# Building a nanobody interface around a leucine on an FKBP

A leucine on a short helix marked the centre of this binding site, with nanobody side chains gathered around it. The target was an FKBP-type peptidyl-prolyl cis-trans isomerase from Flammeovirgaceae. Every structure and binding outcome here was computed, and none was measured.

The target sequence: MIRYKLFNIFIMLLTVLSISSCDDDSGFDAIVQSERDDDKIRTHLQFDLELKEGIDYQRTESGIYYQTLKKGEGDTFANDNDSLLVNYTGWVLYENNIFDSSILRDSPLQVVLPFGIPTVSENIEEETNDDGDVISTDTTYTVSYSSVIEGWTEALSLMQEGDSMRFYIPSGLGYGTQGNGSSIPANATLVFDMKLEELYAR

The starting nanobody: QVQLVESGGGLVQAGGSLRLSCAASGSTIGDYAVGWYRQAPGKQRDFLAVIFNNGSTNYADSVKGRFTISRDNAKNTAYLQMNSLKVEDTAVYYCAAARAYYGYDVYWGQGTQVTVSS

This is the structural model for those sequences.
Amino acid sequence: MIRYKLFNIFIMLLTVLSISSCDDDSGFDAIVQSERDDDKIRTHLQFDLELKEGIDYQRTESGIYYQTLKKGEGDTFANDNDSLLVNYTGWVLYENNIFDSSILRDSPLQVVLPFGIPTVSENIEEETNDDGDVISTDTTYTVSYSSVIEGWTEALSLMQEGDSMRFYIPSGLGYGTQGNGSSIPANATLVFDMKLEELYAR
Amino acid sequence: QVQLVESGGGLVQAGGSLRLSCAASGSTIGDYAVGWYRQAPGKQRDFLAVIFNNGSTNYADSVKGRFTISRDNAKNTAYLQMNSLKVEDTAVYYCAAARAYYGYDVYWGQGTQVTVSS
């Protein structure tokens, strides 16, 4: 029997379906917001923390910034269909309010790249005789996935087993203009401390 | 730096209730995520409940429906209301506070004993 816990799931990035070619500023607003996110992260890393790019932290082409806090013993990066066991703490940059932490909940999160958080449903069908006795049991399983933010998919692909890393995720790779309820405001730049506890290939 | 002092522990009969307090000093408790944990002799520390800065909460399955975490920022104190106590709830109870700014830091209280008698 495979046991999986249901996890609290951040609401997926919802694409705002605008009715209209008349919303000409949406693409421009996203570019401006991406630049604002990037400036905010650089200011924090370079000015607040006095760190140097290429030495103390790296930047990806998508605009994620990251630091390796502790290098693990693993030498394998995650591939598609790998199952990852992840500990994390997440907060909004400069607001510094922790909105979630698997460590504080003592509940590491399973993620399967690139699909997200699996939920396994067990369906047990029993066959009974005329007296009501169970004469056979049929067990079937279904797996469904709850997506993680786009920035997580990229971030996890940069980790090896045992790595502890800090990721700065621009809002467009996070919860975007919608945020996530009362927990995460619109256009939030996110910070995650992540530890890849286990990597299960395939 | 925040300092945490737990209080409200003691002896209680099964089925009873206790409210634990986690009084903070040196910083405002509202800037922290606050968790409650317990450790019985010879066992690993168990997670019980957490309240995040935005007020959202999570509970361990073993205490869901019986325990309630809360925070009163005016009194600079977090609470664990424990109802329907069982003998297996006997442990030392700890609060912890965590915040992020330049890094992720966790601060622990000294613990308070809760003993549930049958």

Numbering runs sequentially along each chain, without an antibody scheme. The leucine was target L104, and binder F47, V50 and A98 lay against it while Y37 hydrogen-bonded to its backbone. A script chose each round's mutations and applied them to the working design, the best so far.

## CDR2 and the surrounding loops

Round 1 combined N54T and S56Y. Binder N54 had hydrogen-bonded to target S183, while S56 had no steady partner. In our computational screen, the pair was predicted to leave binding about unchanged. T54 still touched S183 without the bond, and Y56 only grazed target L13, suggesting that this bond contributed little.

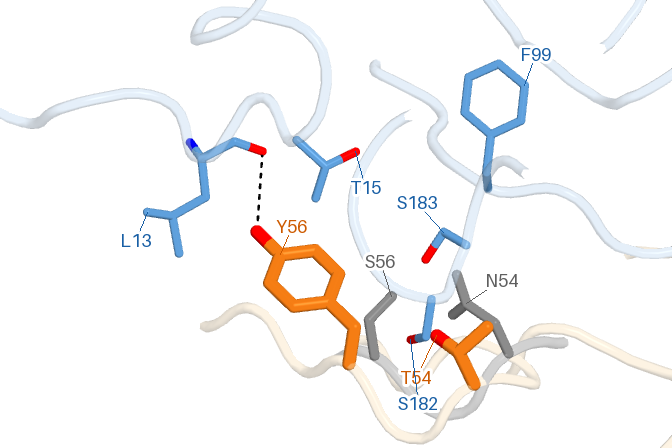
N54T and S56Y near target L13, F99 and S183, with old side chains in gray, new ones in orange and target residues in blue. Each close-up shows one of several predicted models, with close polar atoms joined by dashes; a bond that most other predictions lack is treated as absent in the text.

Round 2 made V50G and Y102F. Binder V50 had rested on target L104, while Y102 lay against target H44, D48 and L49 and bonded through its backbone to R166. The variant was expected to bind much less strongly. G50 lost the leucine, and F102 kept its side-chain contacts but lost the backbone bond. A gap beside the leucine was a plausible cause, though neither mutation was tested alone.

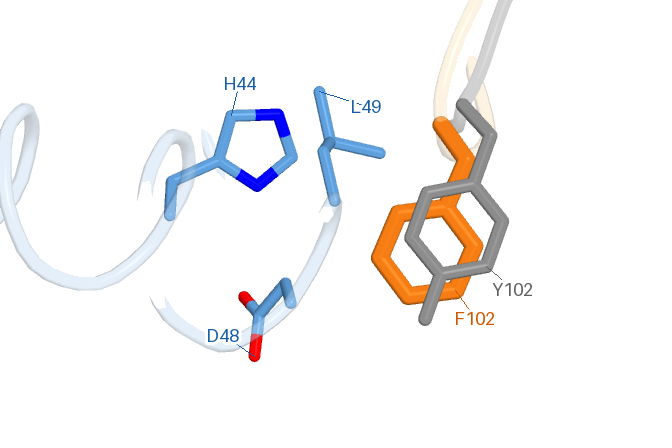
Y102F beside target H44, D48 and L49.

Round 3 tried V50T, again at the leucine, with N53I. Binder N53 had hydrogen-bonded to target N97 and the backbone of I98. As modelled, this variant may well bind less tightly than the working design. T50 scarcely reached target L104, I53 touched N97 without either bond, and Y102 lost its bond to target R166. Threonine is valine's size but carries a hydroxyl, which may suit a greasy neighbour poorly.

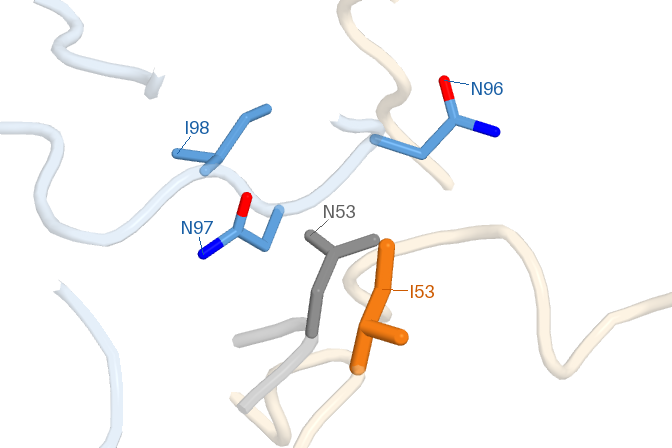
N53I beside target N96, N97 and I98.

Round 4 introduced A33R, A98K and Y102D. Binder A33 had brushed target I98 and L104, A98 had touched L104, and Y102 had sat by H44 and D48. The screen predicted much weaker binding. No reliable pose emerged, so any explanation is a guess: long, charged side chains may have crowded the leucine, and D102 may have repelled target D48.

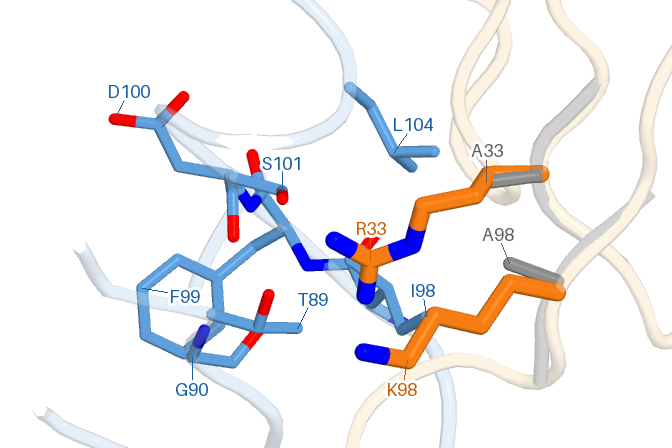
A33R and A98K near target T89, I98 and L104, with the variant laid onto the earlier design's pose.

Round 5 paired A100R with Y101F. Binder A100 had contacted target W91, and Y101 had contacted N96. The variant was predicted to bind far less strongly. R100 still met W91, but F101 had no steady partner, and Y102 lost target H44, L49 and R166. An arginine near target R166 may have unsettled CDR3, though the missing tyrosine hydroxyl could also have mattered.

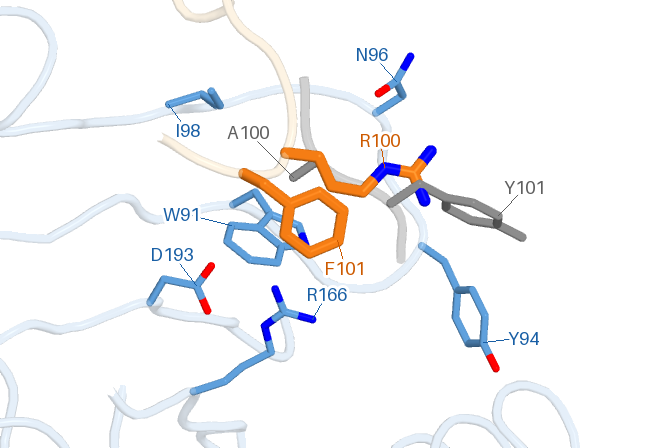
A100R and Y101F near target W91, N96 and R166.

## The target's I98–D100 stretch

Round 6 made only F52G, removing a binder ring that had covered target I98, F99 and D100. Taken alone, this mutation was predicted to weaken binding sharply. The complex could not be modelled with confidence. The ring's broad surface probably anchored CDR2, and glycine offered nothing in its place.

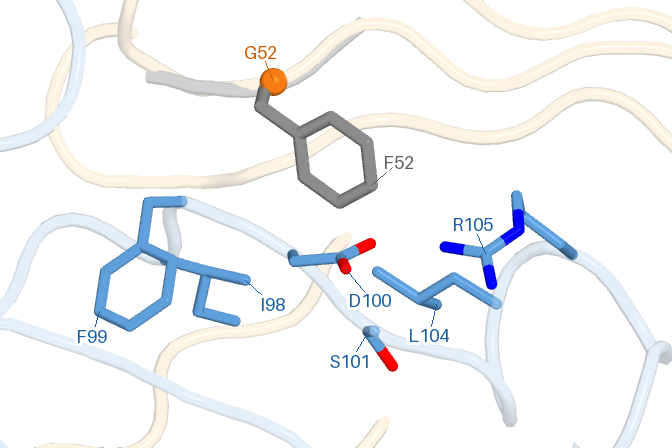
F52G beside target I98, F99 and D100.

Round 7 exchanged the same ring through F52E and added A100Y, at the binder's contact with target W91. The screen predicted a large loss of binding. Again there was no trustworthy pose. Glutamate would have replaced an aromatic surface with a negative charge near target D100, although the bulk of Y100 may have contributed.

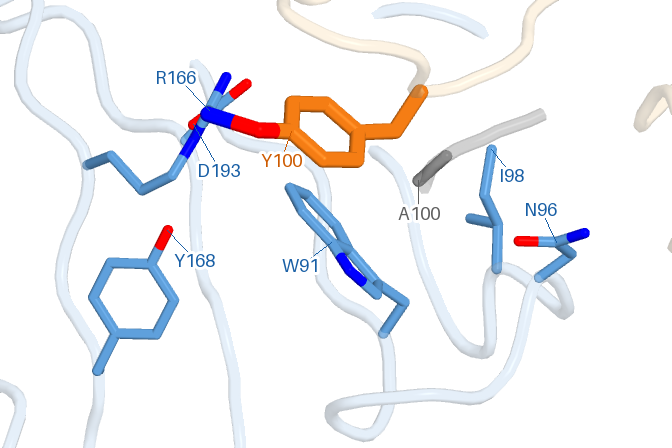
A100Y near target W91, N96 and R166.

Round 8 combined A33Y and R99L. Both original binder residues had lightly touched target I98, and A33 had also brushed L104. The variant was expected to bind much less strongly. With no dependable pose, the cause stayed uncertain, but a tyrosine may simply not have fitted the space an alanine had occupied.

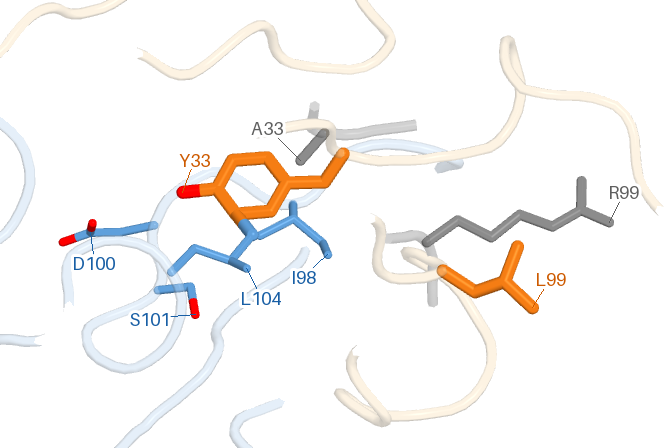
A33Y and R99L near target I98 and L104.

Round 9 tested N53L, replacing the binder asparagine that bonded to target N97 and I98. On its own, this variant was predicted to bind about as tightly as the working design. L53 kept contact with N97 but made no hydrogen bonds. Those bonds therefore looked dispensable, which turned suspicion in round 3 toward V50T, though leucine and isoleucine differ in shape.

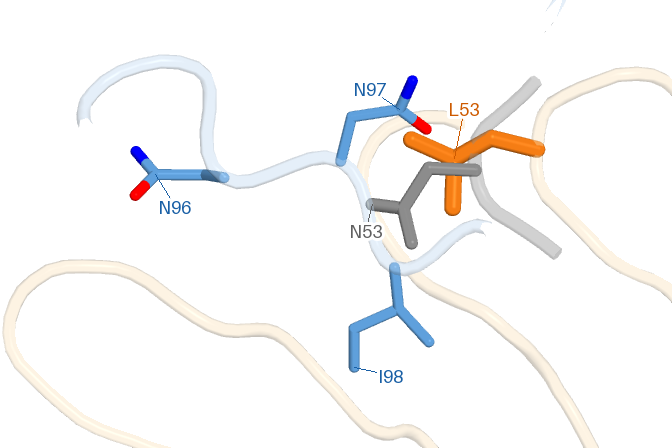
N53L beside target N96, N97 and I98.

Round 10 brought F52Y, S56K and A100M. Binder F52 had covered target I98 through D100, S56 had been free, and A100 had touched W91. The screen predicted little change in binding. Y52 kept the ring contacts and bonded to the backbone of target S101, M100 spread onto T89 and I98, and K56 made only glancing contacts. Meanwhile, binder Y102 lost target H44 and R166, so gains and losses may have cancelled.

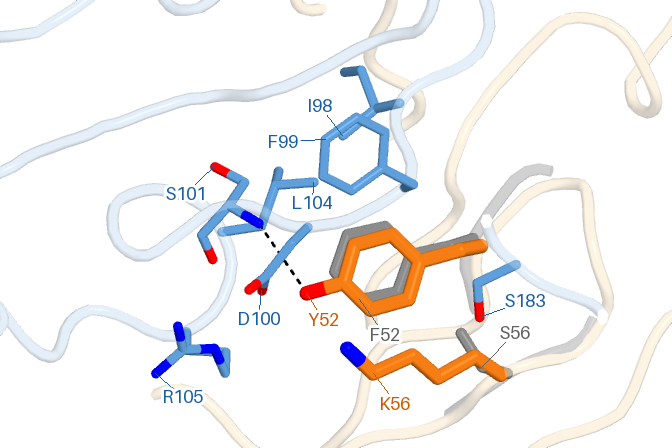
F52Y and S56K near target I98, F99, D100 and S183.

Round 11 repeated F52Y on that stretch, now with A33I at the binder alanine that skimmed target I98 and L104. The variant was predicted to bind less strongly. I33 pressed against both, while Y52 bonded to target D100 but lost I98. The larger residue at 33 may have displaced the ring, consistent with the difficulties of arginine and tyrosine there.

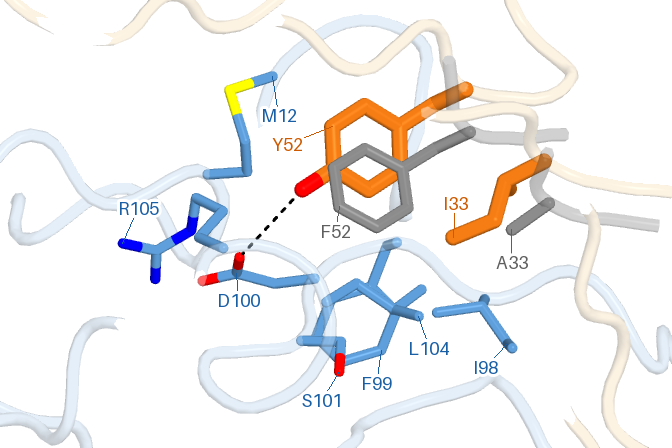
F52Y and A33I near target I98, D100 and L104.

## CDR3 and the target's strands

Round 12 made N58A, Y101K and Y102G. Binder N58 had touched target R105, Y101 had touched N96, and Y102 had lain against H44, D48 and L49. As modelled, the variant may well bind about as tightly as the working design. All three replacements made only faint contacts, while binder A100 gained a backbone hydrogen bond with target N96. Neither tyrosine seemed essential in this arrangement, making V50G the likelier problem in round 2.

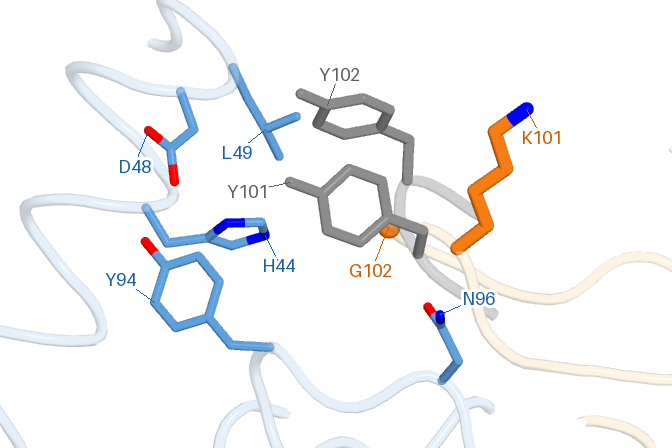
Y102G and Y101K near target H44, D48, L49 and N96.

Round 13 made only Y104E, at a binder tyrosine that had rested on target T89 and I98. The screen predicted stronger binding, and this became the working design. E104 merely grazed target S164 and K195, but its neighbours shifted. Binder Y101 now hydrogen-bonded to target H44 and lay against W91 and R166, while Y102 let go of H44, L49 and R166. The benefit probably came from this rearrangement of CDR3 more than from the glutamate's own contacts.

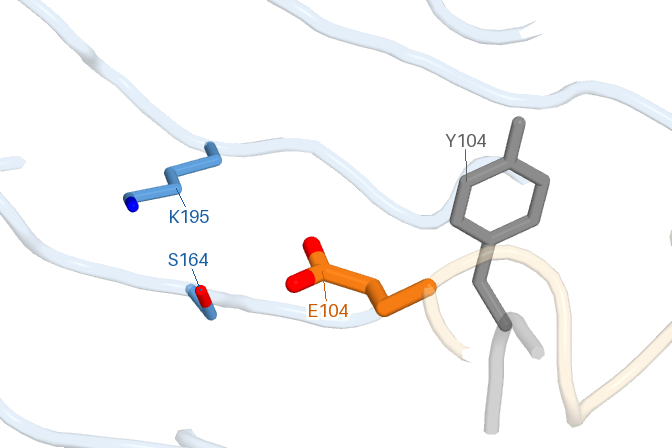
Y104E near target S164 and K195, with the old binder laid onto the new pose.

Round 14 combined N58D, R99D and E104Y. Binder N58 had touched target R105, R99 had skimmed I98, and E104 had grazed S164 and K195. The variant was expected to bind far less strongly. D58 formed a salt bridge with R105, D99 made little contact, and Y104 settled on target I103 and D193, bonding to the backbone of M194. However, binder Y101 lost its bond to target H44 and its contact with W91. Disturbing that ring may have outweighed the new interactions.

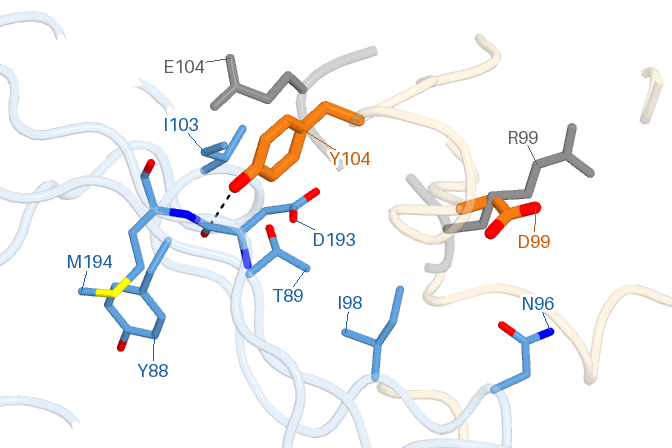
E104Y and R99D near target I98, I103, D193 and M194.

Round 15 tried R99L and E104L, replacing the binder's light contacts with target I98, S164 and K195. This variant was predicted to bind more tightly, and it became the working design. L99 still only skimmed I98, but the binder's new L104 nestled against target N87 through T89, I103, and D193 through K195. Binder Y101 gained target Y168, and G103 made a backbone bond to D193. A compact hydrophobic side chain seemed to fill this surface while leaving Y101 in place, though the two mutations were not separated.

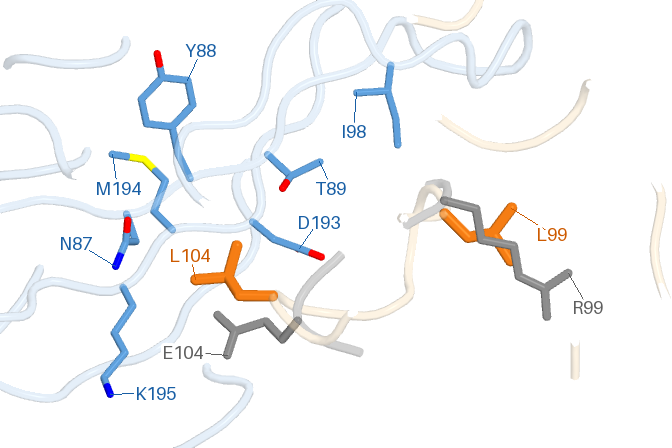
E104L and R99L near target T89, I98, D193 and K195.

## Around target H44, L104 and R105

Round 16 introduced F52H, N58L and Y101K. Binder F52 had covered target I98 through D100, and N58 had touched R105. Y101 had by now bonded to target H44 and W91 and lain against N96, R166 and Y168. The screen predicted weaker binding. L58 kept R105, but H52 made only slight contact and K101 retained just a backbone bond to R166. Y101K had been tolerated in round 12, but the rearranged tyrosine probably had more to lose, and histidine covered less than phenylalanine.

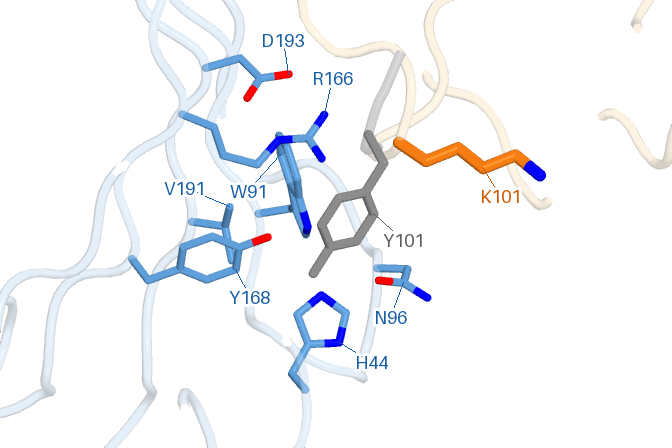
Y101K near target H44, W91, R166 and Y168.

Round 17 made V34I, N58D and A98V. Binder V34 had brushed target L104, A98 had rested on it, and N58 had touched R105. The variant was expected to bind more strongly and became the working design. I34 remained peripheral, D58 formed a salt bridge with R105, and V98 reached target T89 while keeping L104. Charge pairing and a snugger fit could both have helped, although the same salt bridge had not rescued round 14.

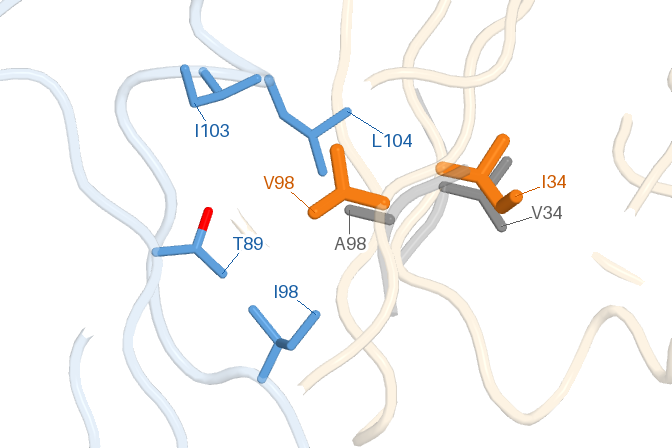
A98V and V34I near target T89, I103 and L104.

## What this target wants

The best design overall came from round 17 and carried V34I, N58D, A98V, R99L and Y104L relative to the start. It was predicted to bind far better than the starting nanobody, with a confidently modelled interface.

Its sequence: QVQLVESGGGLVQAGGSLRLSCAASGSTIGDYAIGWYRQAPGKQRDFLAVIFNNGSTDYADSVKGRFTISRDNAKNTAYLQMNSLKVEDTAVYYCAAVLAYYGLDVYWGQGTQVTVSS

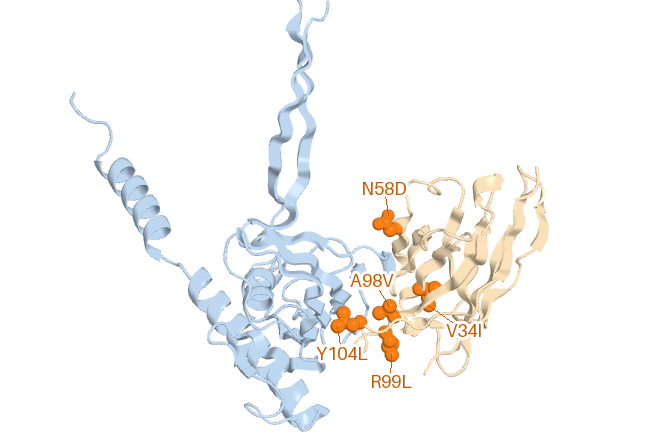
The whole final complex, with the target in pale blue, the binder in pale orange and side chains that differ from the start as orange spheres.

The predictions favored a close hydrophobic fit around target L104, supplied by binder Y37, F47 and valines at 50 and 98. They also favored a phenylalanine, or possibly tyrosine, at binder 52 over target I98 through D100, with a small alanine at 33 leaving it room. In CDR3, the preferred arrangement put binder Y101 among target H44, W91, R166 and Y168, and a leucine at binder 104 against the strand carrying D193 through K195. Beside the helix, the best design paired binder D58 with target R105 and binder R45 with target D106.

Binder positions 53, 54, 56 and 102 looked more forgiving. The predictions argued against losing the ring at 52 and, less directly because these changes came in combinations, against glycine or threonine at 50, bulk at 33, charge beside the target's leucine, and anything that dislodged Y101 once it was seated.